# Reshaping a nanobody against a DUF1795 protein

The target, a DUF1795 domain-containing protein from a Calditrichota bacterium: MRQILRFALLFTTMGLIPLGAQQAEYEVEVAGQTYSATDNQPFTITSPQGEQFEIVIRRKETVEYNDNGIAFRYYSDMTFSTENDVGVITLTLDASESPLALIQIYSVPTTPDLIRKSLVEAFRNEFKSRQAEFLEESGREKIIQFNGVDCRGTVLEFYLARQRMQTEIYAFAKGASVIAVVLQHDMEDQELAEKYFSEIAATLR

The starting nanobody: QVQLVESGGGLVQAGGSLRLSCAASGSILVIFERGWYRQAPGKQRELVAAIDIAGFINYADSVKGRFTLSRDNAKNTVYLQMNSLKPEDTAVYYCNVRGEEDYWGQGTQVTVSS

Here is the predicted structure of the unmutated complex.
Amino acid sequence: MRQILRFALLFTTMGLIPLGAQQAEYEVEVAGQTYSATDNQPFTITSPQGEQFEIVIRRKETVEYNDNGIAFRYYSDMTFSTENDVGVITLTLDASESPLALIQIYSVPTTPDLIRKSLVEAFRNEFKSRQAEFLEESGREKIIQFNGVDCRGTVLEFYLARQRMQTEIYAFAKGASVIAVVLQHDMEDQELAEKYFSEIAATLR
Amino acid sequence: QVQLVESGGGLVQAGGSLRLSCAASGSILVIFERGWYRQAPGKQRELVAAIDIAGFINYADSVKGRFTLSRDNAKNTVYLQMNSLKPEDTAVYYCNVRGEEDYWGQGTQVTVSS
């Protein structure tokens, strides 16, 4: 599946369906006995000696990614996927409806500015082809922090099918790699996006 | 430094299908765009389908819905699945990789008979 199709499907889905907010379900095996458990709901297990214990299992609110020379934390209700291509690894974090983070790890010789500009052109051209109306054709600059370090990026603001959208594109060097970060959301989901993106940005090292 | 090898061209009847492959070898560089162009006799070379650095795919209007660009991440290979072929699809098809420099394959002939 192309990343473009995944992005398009995720951003064109209207309405917040709370499926991503549904409680997690678990299958728990204790000494050969299987139990069904729902997140945050107590259930009882029985030991081989007949003792009964009340158990509550809770999904961690955030989880860590630590691989390919980077680490960050993200909210556990985001859907995470990876795609490997020659010279670049793409991580996609998707909060079901609108907030989307894409992290690319470039392991070939390049520079942050080249990658950022190329991504900006790619996203601008894609949304233009869908007849987006940009507030500023060239975008605007924004500085955010990754792990407390300033990073200058480009923000594209546009209307697509009457939805106000924002796409932020950053790139920085880390050792011999270049890391690109794309943060995209519908402005109706700005508070949710700030929650998800700030956790990633504050911990991305 | 990048070498491109196309395969999968040939002769096919209208309504038929072909699958083109383009394998890339040589130095690994940042690829801004890669895909397929075609050139019919007496005409300018035109984009057919290409995928960019963000993963977006752009199709020529004349092939939308009939052609599908895909890639095999493990083989550094892009594919063009061509369905519902028409005589006007007859052309030499070129694999293209655009980075800081442009690289082109030698071309593969696709001929669609009526």

Residues are numbered sequentially along each chain, without an antibody numbering scheme. Every structure and binding effect described here is a computed prediction, not a measurement.

The site combines a target helix running through L114, S118, A122 and E126, neighboring strands, and loops bearing V86 and V108. The nanobody's CDR1 lies against the loops and one end of the helix, while CDR2 follows the helix onward. Nanobody R34 and R71 form salt bridges with an acidic patch made of target E83 and D85.

Each mutant is built from and compared with the working design, the best one so far.

## I28->F and G55->L

Predicted affinity rises with I28->F and G55->L. In CDR1, F28 keeps the isoleucine's contact with target V86 but gives up V108, while nanobody L29 and V30 pick up target P109 and Y106. In CDR2, G55 only grazed the target, whereas leucine reaches T90 on a strand. Filling that space plausibly helps, though neither mutation is tested alone. Both enter the working design.

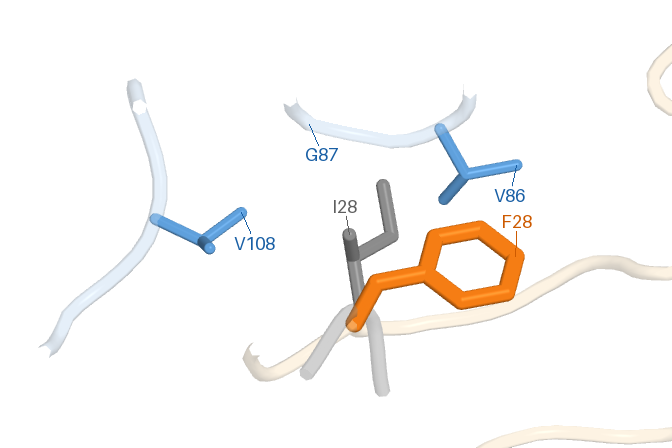
I28->F near target V86, G87 and V108, with the old side chain gray, the new one orange and target residues blue. Each close-up shows one of several predicted models, with close polar atoms joined by dashes; the text counts only contacts that most of the models share.

## L55->K

L55->K is predicted to be tolerated, with no clear gain. The lysine still rests on target T90 and adds a salt bridge to D85. The cost of stripping water from the charges may offset their attraction. The working design keeps leucine.

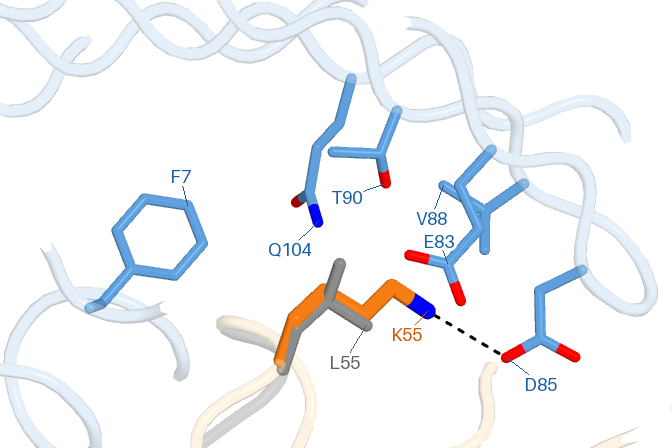
L55->K among target E83, D85, V88, T90 and Q104.

## F28->N

F28->N is expected to enhance affinity. The small, polar asparagine sits against target V108 instead of V86, and the contacts of nanobody L29 with target P109 and of V30 with Y106 disappear. These changes do not explain the gain, but an aromatic ring is evidently unnecessary here. N28 is carried forward.

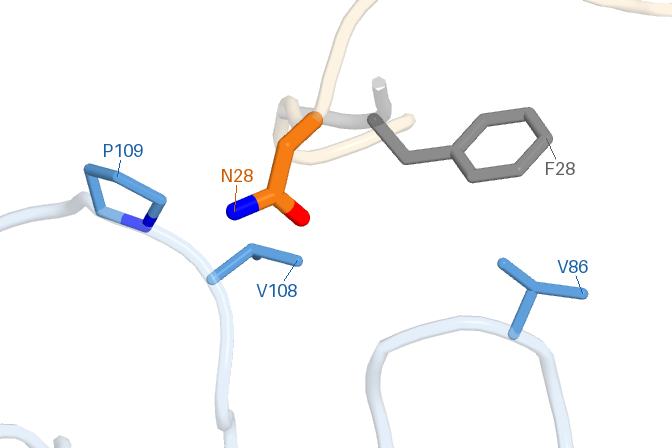
F28->N beside target V86, V108 and P109.

## F32->G

With F32->G, predicted affinity falls sharply. The CDR1 phenylalanine lay on target L114 and S118, and glycine makes no lasting contact. The nanobody shifts, and its N28 and V30 leave target V108 as I31 moves in. Removing the side chain probably takes away a support against the helix and loosens the loop. F32 stays.

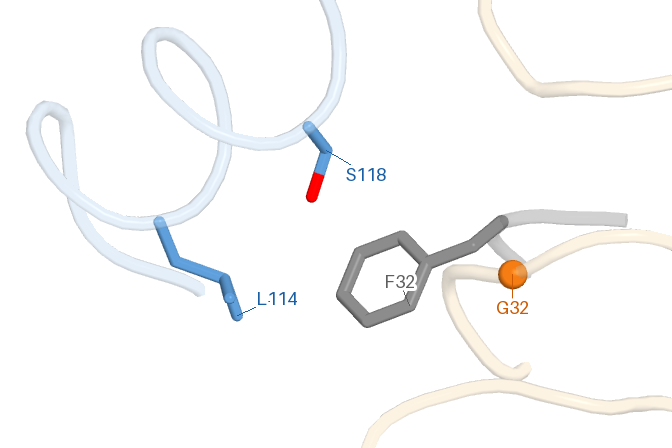
F32->G opposite target L114 and S118.

## D52->N

D52->N, in CDR2, is predicted to be very damaging. Asparagine sits more firmly on target A122 than aspartate did, yet the nanobody moves: its V30 loses target T110 and I115, and its F32 loses L114. Since the two side chains are similar in size, the charge or hydrogen bonding of aspartate may help shape the loop. D52 is retained.

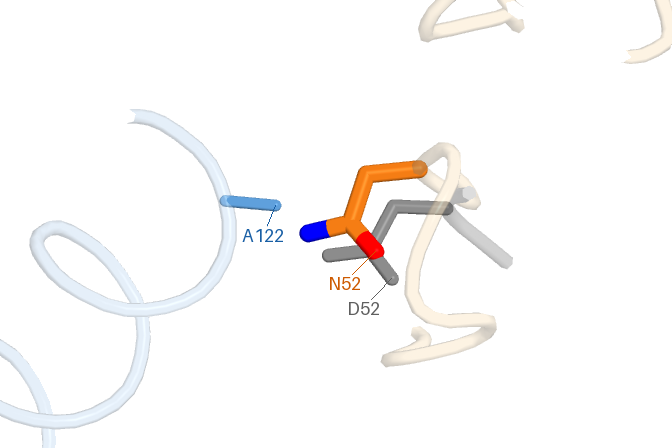
D52->N next to target A122.

## V30->Y

V30->Y is far inferior by the score. The CDR1 valine nestled among target V108, T110 and I115. Tyrosine keeps V108, reaches Y106 and hydrogen-bonds to the backbone of P109, but abandons T110 and I115. Nanobody N28 and F32 also lose their contacts with target V108 and S118, respectively. The ring seems too bulky to fit without disturbing its neighbors, so valine remains.

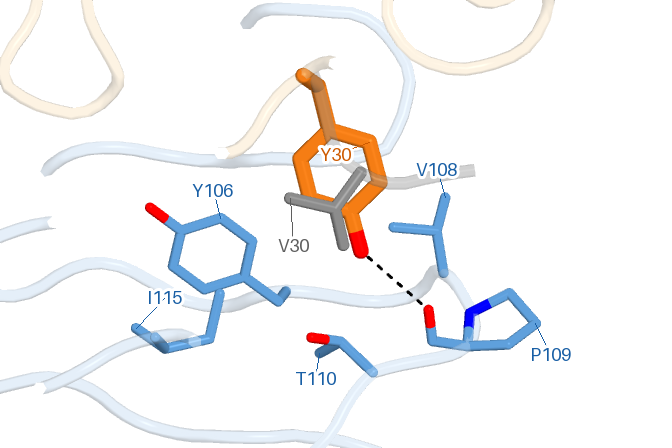
V30->Y among target Y106, V108, P109, T110 and I115.

## I57->T

I57->T is expected to reduce affinity. This CDR2 isoleucine has no persistent target contact in the working design. Threonine finds target F11, but the nanobody settles differently, with its V30 leaving target T110 and I115. Isoleucine may help indirectly by supporting the loop, and it is kept.

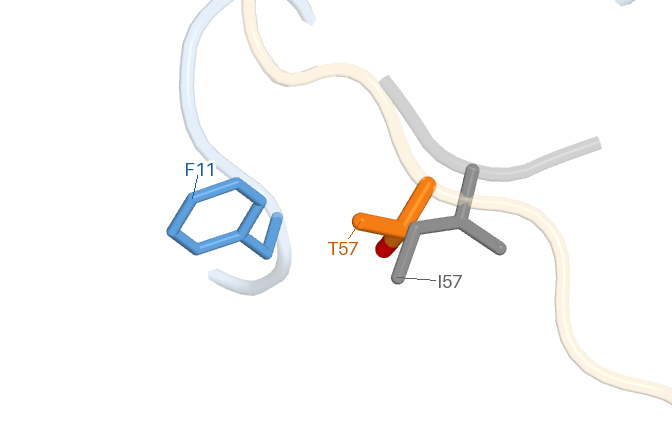
I57->T near target F11.

## L29->G, I53->L and N58->S

Together, L29->G, I53->L and N58->S leave predicted affinity about level. Nanobody position 29 only brushes target V108 with either residue, and position 58 stays clear of the target. L53 preserves the backbone hydrogen bond to target Q104 and the packing on S118 and L119, but releases Y106, which nanobody V30 now touches. The central contacts survive, which may explain the tolerance. None of the three is adopted here.

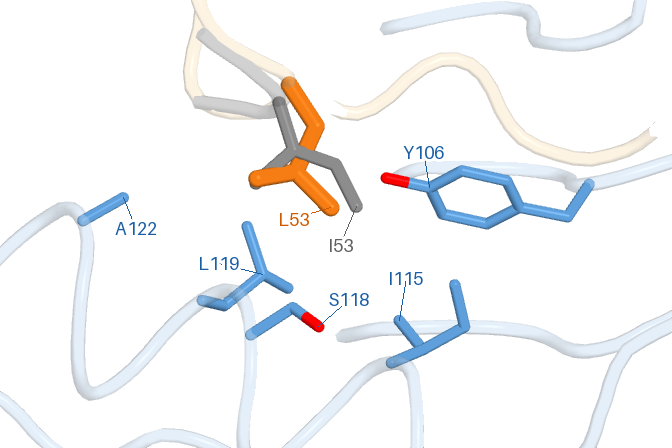
I53->L among target Y106, I115, S118, L119 and A122.

## N28->F and I53->L

The mutant combining N28->F and I53->L is inferior by the score. F28 trades target V108 for V86, and L53 again releases target Y106 while holding Q104, S118 and L119. The result agrees with the earlier preference for asparagine over phenylalanine at 28, although a share for leucine cannot be excluded. The working design is unchanged.

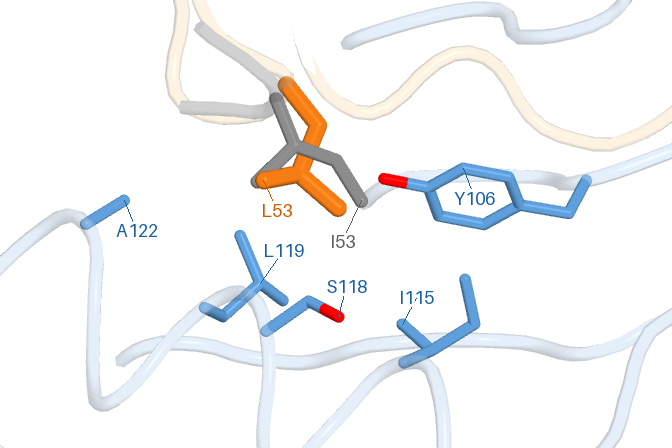
I53->L beside the target's Y106, S118 and L119.

## F32->I, A54->W and L55->H

Predicted affinity drops steeply with F32->I, A54->W and L55->H. The model cannot place this mutant reliably, so its contacts are unknown. The original residues touched target L114 and S118, F123, and T90, respectively. Forcing tryptophan into an alanine's space is a plausible cause, but the three effects cannot be separated. All are set aside.

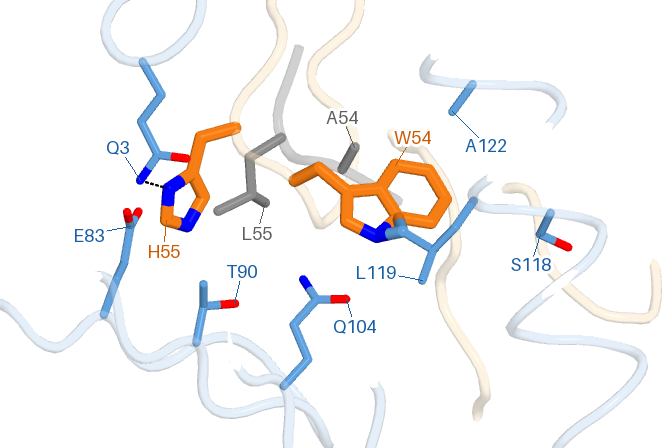
A54->W and L55->H near target E83, T90, Q104, L119 and A122.

## N28->I, F32->I and I53->L

The combination of N28->I, F32->I and I53->L is predicted to be advantageous. The restored I28 spans target V86 and V108, a good hydrophobic match. I32 keeps target S118 but not L114, and L53 holds Q104, S118 and L119. Nanobody V30 exchanges target I115 for Y106. These aliphatic side chains may fit the site better as a set, and all three join the working design.

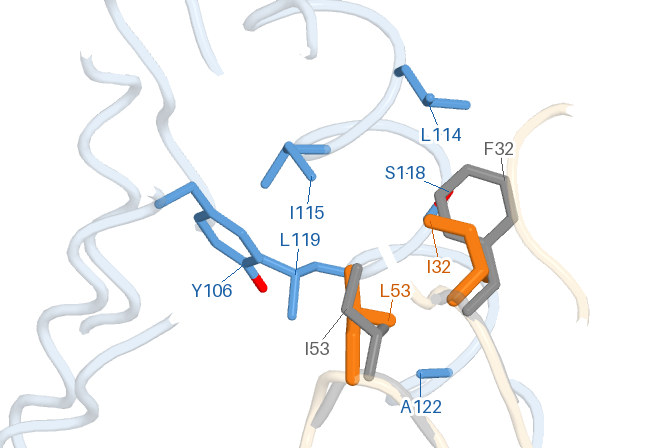
I53->L and F32->I against target Y106, L114, S118 and L119.

## A54->S

A54->S is expected to reduce affinity greatly. The CDR2 alanine pressed against target F123, and the serine mutant has no dependable binding position. An added hydroxyl may find neither room nor a hydrogen-bond partner on this nonpolar surface. A tight, hydrophobic spot would also fit the earlier tryptophan result. Alanine stays.

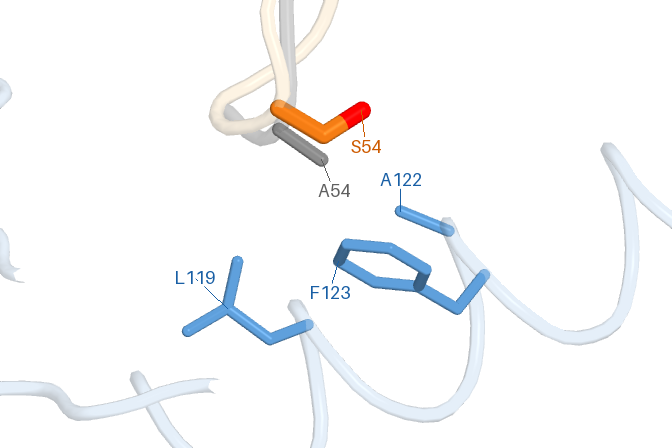
A54->S laid onto the earlier design's pose, near target L119, A122 and F123.

## I32->F

Reverting with I32->F makes predicted affinity fall a long way. Phenylalanine regains target L114 alongside S118, and nanobody I31 picks up target V86, so lost contacts are not the explanation. This single change does show that isoleucine is favored at 32 when I28 and L53 are present. I32 is kept.

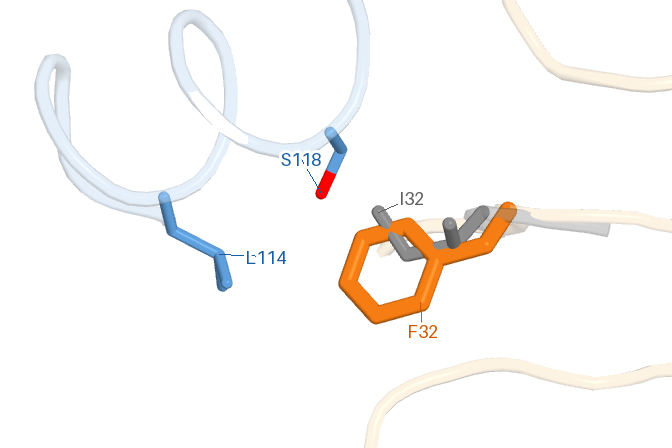
I32->F facing target L114 and S118.

## I28->L, V30->F and E100->W

The mutant with I28->L, V30->F and E100->W is much inferior by the score. L28 only skims target V86 and V108. F30 gains target L114 and I115 but loses V108, and nanobody I32 leaves S118. In CDR3, W100 keeps the glutamate's contact with target L114, adds T110 and hydrogen-bonds to the backbone of P109. The new rings may crowd CDR1 out of place, echoing tyrosine at 30, though no single mutation can be blamed. None is retained.

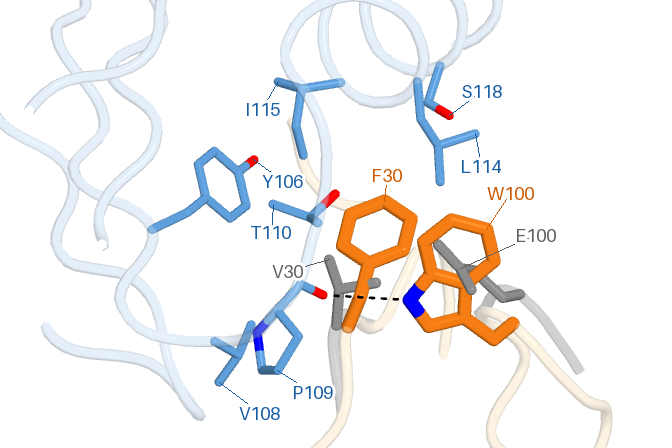
V30->F and E100->W around target Y106, P109, T110, L114 and I115.

## L29->R, D52->N and F56->Y

L29->R, D52->N and F56->Y are together predicted to be damaging. R29 remains peripheral, and N52 touches target A122 as aspartate did. In CDR2, F56 lay between target F7 and A8 on one helix and A122, F123 and E126 on another. Tyrosine gains L10 but loses F7, A8 and A122. Its hydroxyl may suit this largely nonpolar space poorly, although D52->N, already unfavorable alone, could account for the decline. The working design stands.

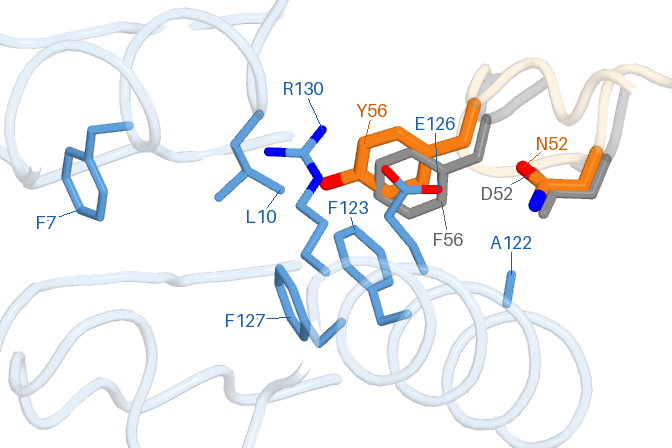
F56->Y and D52->N near target F7, L10, A122, F123 and E126.

## V30->I, I32->L and F56->I

Predicted affinity falls heavily with V30->I, I32->L and F56->I, and no trustworthy arrangement of the complex emerges. The mutations alter the residues facing target Y106, V108 and T110, the one on S118, and the ring beside F123. All remain hydrophobic, suggesting that shape matters too, but their separate effects are unknown. They are not carried forward.

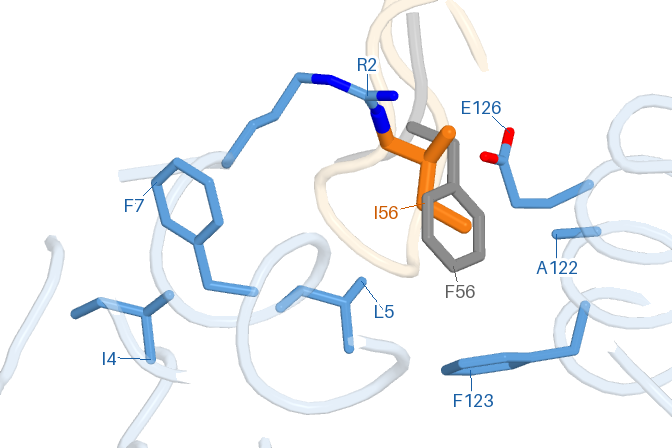
F56->I near target I4, F7, A122, F123 and E126.

## What the predictions favor

The best design is the one obtained with N28->I, F32->I and I53->L: QVQLVESGGGLVQAGGSLRLSCAASGSILVIIERGWYRQAPGKQRELVAAIDLALFINYADSVKGRFTLSRDNAKNTVYLQMNSLKPEDTAVYYCNVRGEEDYWGQGTQVTVSS

Its net changes from the start are F32->I, I53->L and G55->L. It is far superior by the score, and its interface is modelled with confidence.

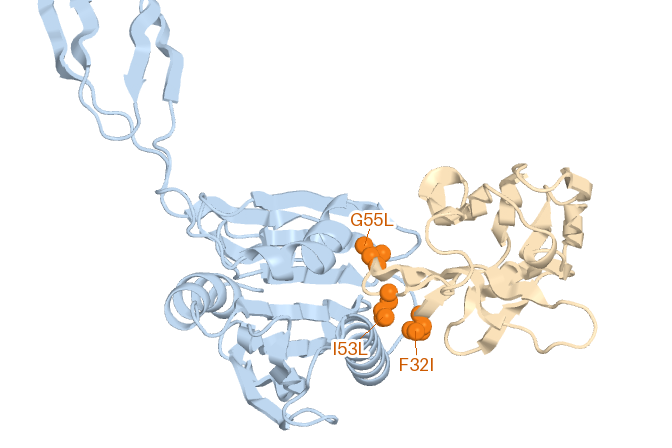
The final complex, with the target pale blue, the nanobody pale orange and side chains that differ from the start as orange spheres.

In CDR1, the predictions favor compact aliphatic side chains: I28 across target V86 and V108, V30 among Y106, V108 and T110, and I32 on S118. Position 28 also accepts asparagine.

In CDR2, they favor D52 beside target A122, L53 on S118 and L119 with its backbone bonded to Q104, and a small, nonpolar A54 on F123. F56 bridges the two target helices, and I57 appears to give indirect support. Position 55 can meet target T90 with leucine or lysine. Nanobody R34 and R71 complement the target's acidic patch, although their importance is untested.

The changes to avoid are aromatic rings at 30, glycine at 32 or phenylalanine there in the final background, asparagine at 52, serine and probably large residues at 54, and threonine at 57. In these predictions, an extra salt bridge or hydrogen bond is no guarantee of improvement, and a close fit of both loops appears to matter more.